The starting design, a 74-residue minibinder, lay with its second strand along the edge of a sheet in the target, a YhcH/YjgK/YiaL family protein from Lentisphaerota. The structures and binding outcomes described here were all estimated by computation, and none was measured.

Target sequence: MIFDTLKNGSIYLPVHPEFKHVFRFLSRKDLSKLALGRHEIGRNGTFAIVQEYLTKDESEGFIECHRKYIDVQYVSSGIEKSGITAKSACTEATKYDKEKDFQKLKGRTDFITLNPSVFAIFFPDDGHMPCITAGKRKSKVRKIVFKIPC

Starting design: MSLDEKVKRVSIEPKSESLKSIKAELKKKIPDVDSLDFEPSVAAILAKGAPSGSYSQLYESKKSGQWYNVDFIF

Computed backbone of the complex, before any changes:
Amino acid sequence: MIFDTLKNGSIYLPVHPEFKHVFRFLSRKDLSKLALGRHEIGRNGTFAIVQEYLTKDESEGFIECHRKYIDVQYVSSGIEKSGITAKSACTEATKYDKEKDFQKLKGRTDFITLNPSVFAIFFPDDGHMPCITAGKRKSKVRKIVFKIPC
Amino acid sequence: MSLDEKVKRVSIEPKSESLKSIKAELKKKIPDVDSLDFEPSVAAILAKGAPSGSYSQLYESKKSGQWYNVDFIF
Repeated sequence: MIFDTLKNGSIYLPVHPEFKHVFRFLSRKDLSKLALGRHEIGRNGTFAIVQEYLTKDESEGFIECHRKYIDVQYVSSGIEKSGITAKSACTEATKYDKEKDFQKLKGRTDFITLNPSVFAIFFPDDGHMPCITAGKRKSKVRKIVFKIPC
Repeated sequence: MSLDEKVKRVSIEPKSESLKSIKAELKKKIPDVDSLDFEPSVAAILAKGAPSGSYSQLYESKKSGQWYNVDFIF
């Protein structure tokens, strides 16, 4: 997995051909005004999902992983923490759902804090627990999740 | 800021991408579902087929002012 400041995004352009489209999208001046829901980016099936939600307690969270897509997660407003772990360090909590590209994992995580200055990239071998309250109070979060076919 | 004490959390794994079906499933957990304006945001997510993974969205009931945070696994 990758966790870095948005200013360093260009370092990661060689990692995947679609990453140029992700970081170009994140440089848009209208980013805060984008409609909720799905936005197509690039020409190879990469898309973004714009969401707004309230963060939750860790006890309400679960570790998830994906096989068909790489996730790039960017919090454009608010603050959350995301649990991070290697998939190989977890046991399966559910079977992989091919249609939803979704599996729950069971294990321990460390945490990273997501705010407008940073981004995270989760590959298929990464487990993550998103949307967790980072401080003493729940935060309203606007998040953009990029899904990159892999 | 967060309105933790006033927000109800609901999780759903829809069996169908149909808005009618999703609404029927939500009504089992949110009797006041007709007062949520959830269809535009869900329609936007599903416009090109079900997205990968989970999606979370905050809604306010127009009738009661009650806030709901709905977690979808499509």

Binder residues S56, Q57 and L58 hydrogen-bonded to target Q51 and E52, while binder R9 and N69 bonded to the backbone around target L54. On one flank, binder I45 and K48 rested against target G37, R38 and E40. Nearby, binder S52 reached target D101 and K147, and binder E13 formed a salt bridge with target K100. Each design was built on and compared with the best one so far, termed the reference. All substitutions refer to the binder.

Swapped into the reference, P14W/N69Y was predicted to impair binding severely. No reliable pose emerged. Loop residue P14 had only grazed target K100, but N69, on the third strand, had bonded to the backbone of target L54, a role that a long aromatic side chain may be unable to fill.

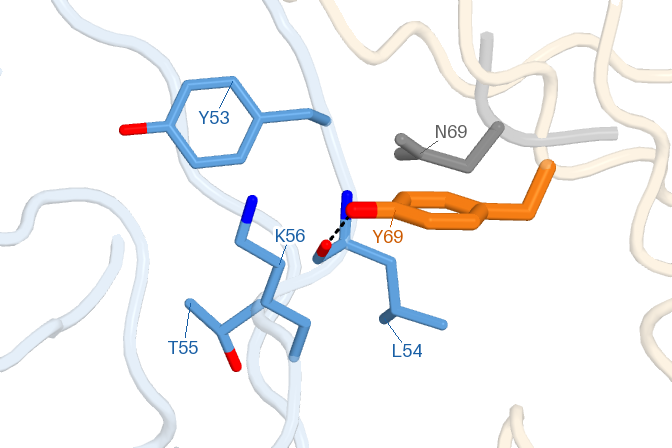
Close-up of N69Y near target Y53, L54 and T55, with the old side chain in gray, the new one in orange and target residues in blue. Throughout, dashed lines are the polar contacts of just the one model drawn; only those that persist from model to model count as bonds in the text.

With I45T/S52R, predicted affinity held, and the reference was kept. Threonine in the second helix retained little of isoleucine's contact with target G37. R52 gave up serine's hydrogen bonds to target D101 and K147 but bonded to the backbone of target E99. New interactions elsewhere, including a salt bridge from binder R9 to target E60, may have compensated.

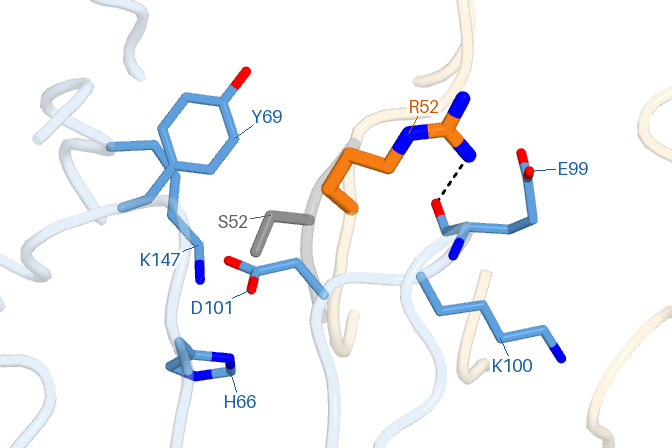
Close-up of S52R among target Y69, E99, K100, D101 and K147.

A44V/K48D/A50D/Y55T presumably made the binder far inferior to the reference. The complex could not be modelled with confidence. The substitutions removed the ring of binder Y55, which had covered target I49 and Q51, and put an acid where binder K48 had met target E40. Lost packing and charge repulsion were both plausible causes.

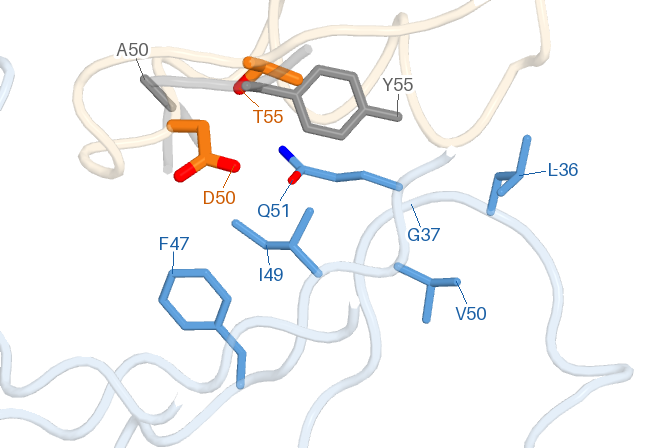
Close-up of Y55T and A50D near target F47, I49, V50 and Q51.

Adding L58A/D71E was expected to make binding no different, and it was not carried forward. A58 preserved the backbone pairing with target E52 and touched target Y53 in place of K140, suggesting that the main chain mattered more here than the leucine. On the third strand, the longer E71 reached target K56 for a salt bridge and contacted target F62, without net benefit.

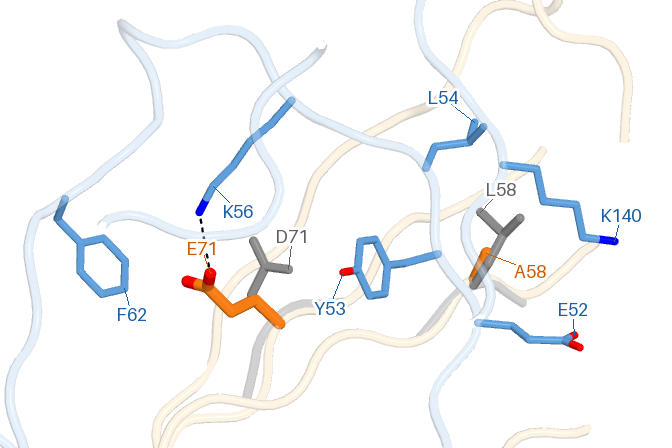
Close-up of L58A and D71E with target E52, Y53, K56, F62 and K140.

With K48H/D71F engineered in, the binder was modelled as a looser partner. H48 still lay against target R38 and E40, and F71 met the ring of target F62. The contacts did not readily explain the decline, although histidine, being mostly neutral, would complement target E40 less well than lysine.

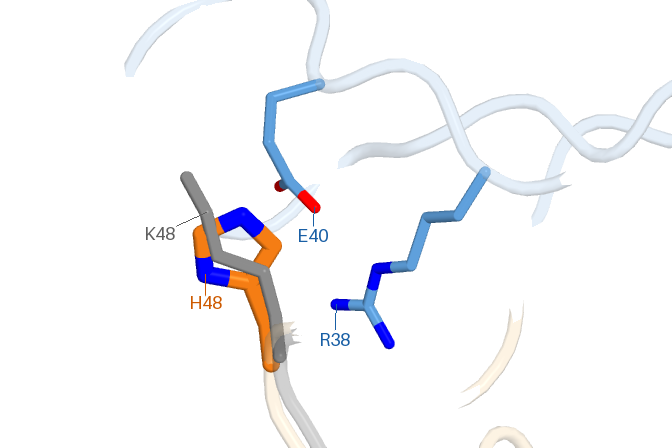
Close-up of K48H beside target R38 and E40.

The R9F/I45M/K48L/L58I combination sharply impaired predicted binding. No dependable pose remained. Phenylalanine on the first strand could not reproduce arginine's hydrogen bonds to the backbone of target L54 and T55, and leucine at 48 removed the charge beside target E40. The individual effects could not be separated.

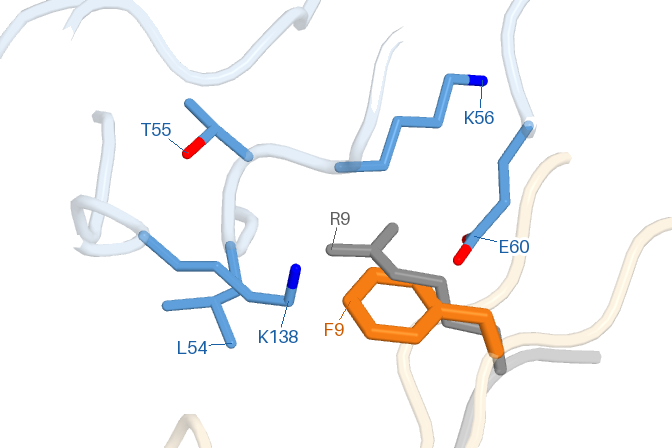
Close-up of R9F near target L54, T55, K56 and K138.

As a result of I22A/I45L/G53Q/S56N, predicted affinity increased, and this design became the reference. L45 shifted its contact from target G37 to the hydrophobic I49. Loop residue Q53 exchanged glycine's backbone bond to target K100 for packing against target I49 and K147 and a hydrogen bond to the latter. N56 kept serine's contacts, and position 22 lay outside the interface. Fuller coverage of target I49 may have helped, though no substitution was tested alone.

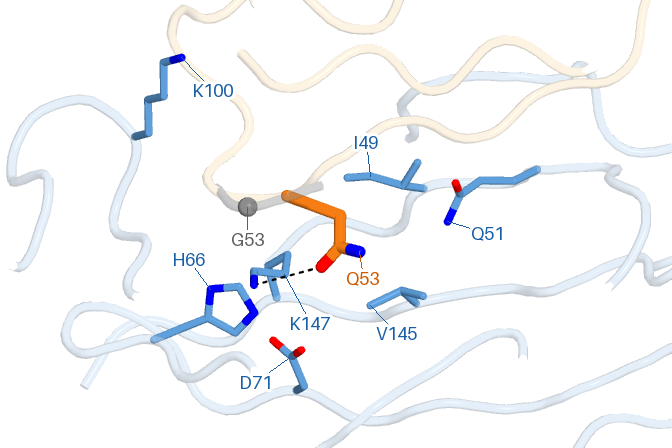
Close-up of G53Q among target I49, Q51, K100, V145 and K147.

In predicted binding, V7T/I73M made the binder superior to the reference, which it replaced. Both loop positions kept their roles, with T7 against target L54 and the M73 backbone bonded to target K100. The differences lay elsewhere: binder D4 gained a salt bridge to target K138, binder L58 reached target L54, and binder Q53 moved its hydrogen bond from target K147 to Q51. Any benefit was therefore probably indirect.

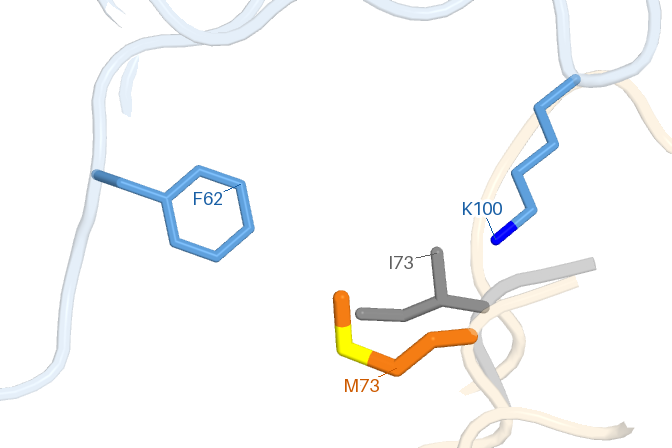
Close-up of I73M with target F62 and K100.

Adding E13M/E17A/S41F/L45D was expected to make binding much weaker. M13 could not form the salt bridge to target K100, and A17 lost a marginal contact with target E99. In the second helix, F41 and D45 no longer reached target L36 and I49. Aspartate is a poor match for a hydrophobic surface, which may have helped displace the helix.

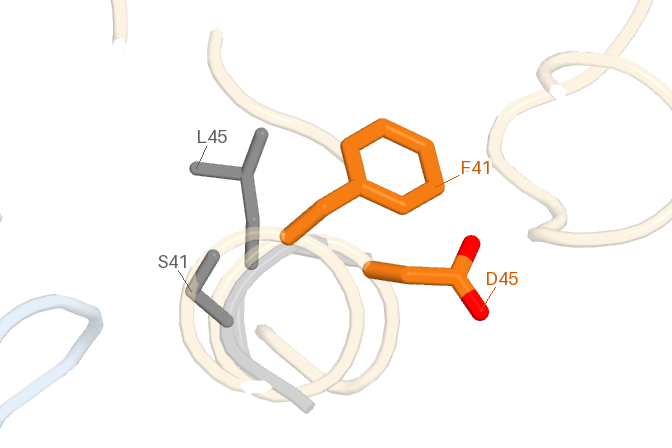
Close-up of S41F and L45D, with the old binder laid onto the new pose and no target residue close enough to be drawn.

R9Y/L45Q yielded a far looser predicted partner for the target. The binder had no well-defined placement. An aromatic ring again replaced the arginine that bonded to the backbone of target L54 and T55, while a polar amide replaced the leucine against target I49. Either loss could have been responsible.

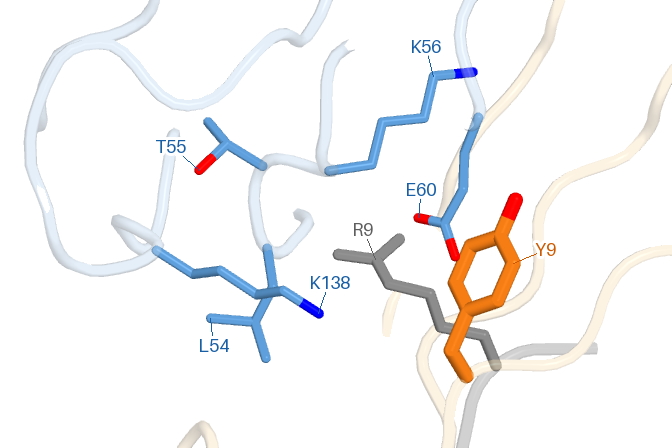
Close-up of R9Y near target L54, T55, K56 and K138.

Swapped into the reference, A44L/K48L greatly impaired modelled binding. L44, in the second helix, only skimmed target A35 through R38. L48 kept contact with target E40 but not R38, and binder Y55 left target G37. Added hydrophobic bulk appeared to suit this exposed, charged patch poorly.

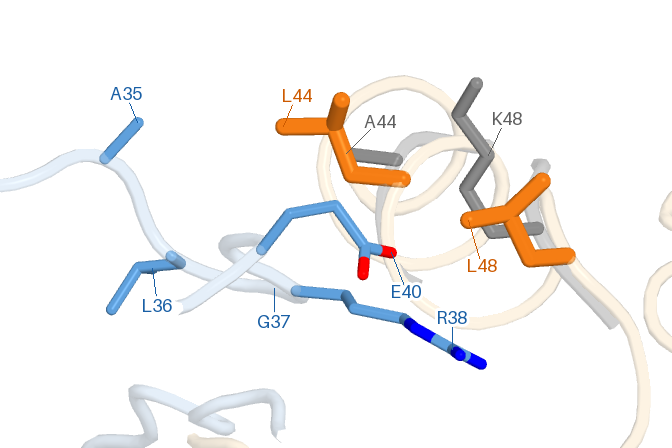
Close-up of K48L and A44L beside target L36, G37, R38 and E40.

With K48R/N69M, predicted affinity fell steeply. R48 formed a salt bridge to target E40 but also brought its charge close to target R38. M69 touched target Y53 and lost the hydrogen bond to the L54 backbone. Binder E13 also parted from target K100, and binder Q53 from target Q51 and V145, suggesting disruption beyond the substituted sites.

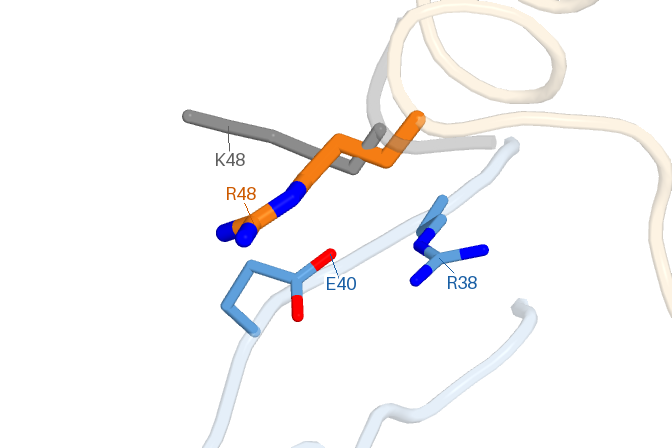
Close-up of K48R beside target R38 and E40.

K48N/S54L presumably left the binder far inferior to the reference. No credible pose was obtained. Asparagine shortened and neutralized the side chain facing target R38 and E40. Leucine may also have crowded the loop leading into the second strand, where the small S54 had lightly touched target Q51.

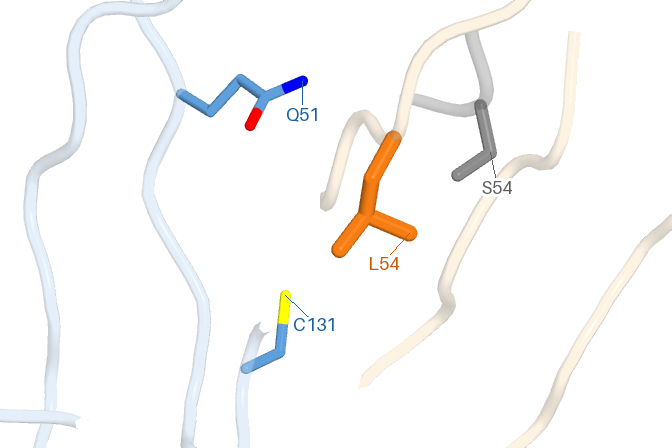
Close-up of S54L near target Q51 and C131.

Adding E17P/A50P was predicted to make binding tighter, and the design became the reference. The contacts offered no explanation: P17 had no stable partner, P50 only brushed target R38 and E99, and binder Q53 lost its hydrogen bond to target Q51. Proline restricts backbone motion, so stiffening of one or both loops was a possible cause.

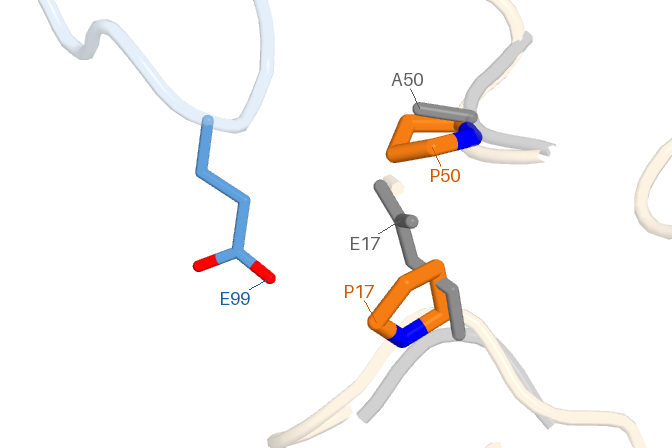
Close-up of A50P and E17P with target E99.

With A44E/L45F/N69H/F74M engineered in, the binder was computed to be a much looser partner. Its position on the target was unresolved. Binder positions 44 and 74 had been peripheral, whereas L45 had fitted against target I49 and N69 had bonded to the target L54 backbone. Rings at these two sites may have been too bulky.

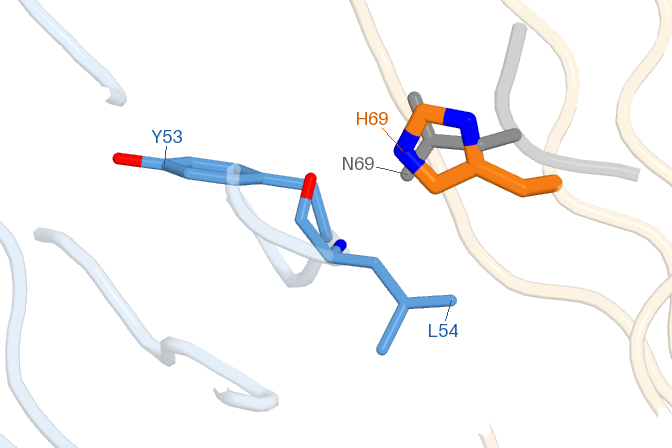
Close-up of N69H beside target Y53 and L54.

The E13Q/L58F pair severely impaired predicted binding. It too produced no reliable pose. Glutamine kept the shape of E13 but lacked the charge that paired with target K100. Phenylalanine enlarged a strand position beside target K140 and may have disturbed backbone pairing with target E52.

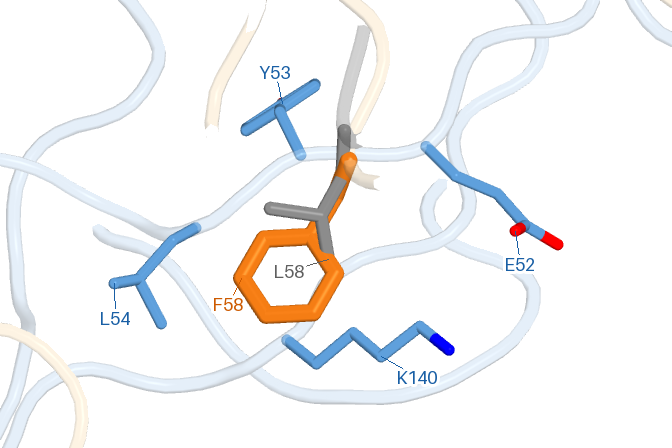
Close-up of L58F near target E52, Y53, L54 and K140.

As a result of L45V/N56D/L58T/N69D, predicted affinity decreased. V45 still touched target I49, and D56, T58 and D69 retained hydrogen bonds to target Q51, E52 and L54, respectively. However, binder D4 lost its salt bridge to target K138, and binder Y55 left target G37. Placing acids along the paired strands may have carried a desolvation cost.

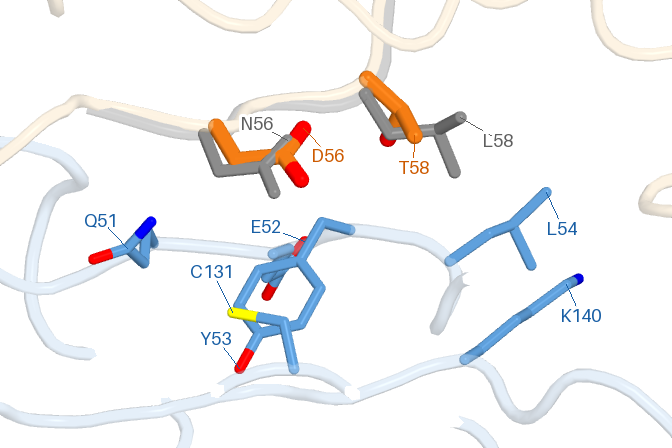
Close-up of N56D and L58T along target Q51, E52, Y53 and K140.

In predicted binding, R9E/A44Q put the binder on par with the reference, which was retained. E9 gave up arginine's bonds to the backbone of target L54 and T55, but turned an unfavorable proximity to target K138 into a salt bridge. Q44 added a hydrogen bond to the backbone of target R38. These gains may have offset the loss, suggesting that arginine itself was not essential.

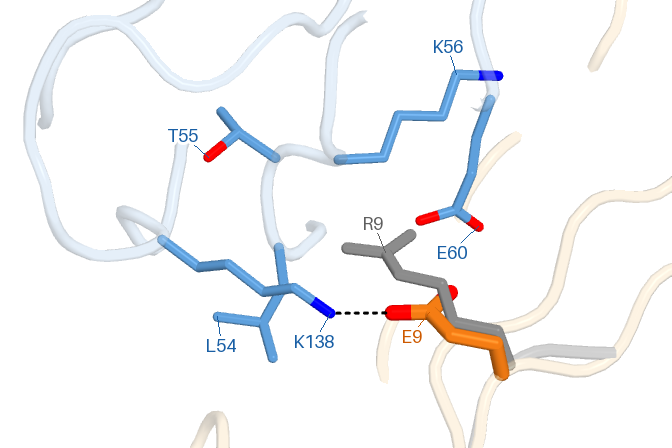
Close-up of R9E near target L54, T55, K56 and K138.

The best design overall carried V7T/E17P/I22A/I45L/A50P/G53Q/S56N/I73M. It had a confidently modelled interface and was predicted to bind far better than the starting design.

Final design: MSLDEKTKRVSIEPKSPSLKSAKAELKKKIPDVDSLDFEPSVAALLAKGPPSQSYNQLYESKKSGQWYNVDFMF

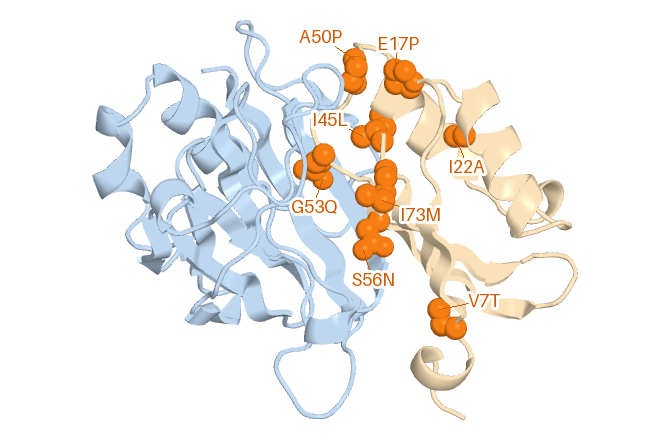
The whole final complex, with the target in pale blue, the binder in pale orange and side chains that differ from the start as orange spheres.

The predictions favored a binder whose residues 56 to 58 paired with target Q51 and E52, with leucine or alanine at 58 and asparagine at 69 bonding to the target L54 backbone. They also favored covering target I49 with binder L45, Q53 and Y55, and pairing binder D4 and E13 with target K138 and K100. Lysine was preferred at binder position 48, beside target R38 and E40, since every design that replaced it fared worse. Binder position 9 accepted either charge, and prolines at 17 and 50 were favorable together. Because substitutions always came in groups, the features to avoid remained inferences: aromatic rings at binder positions 9, 58 or 69, aspartate, glutamine or phenylalanine at 45, and loss of the acid at 13.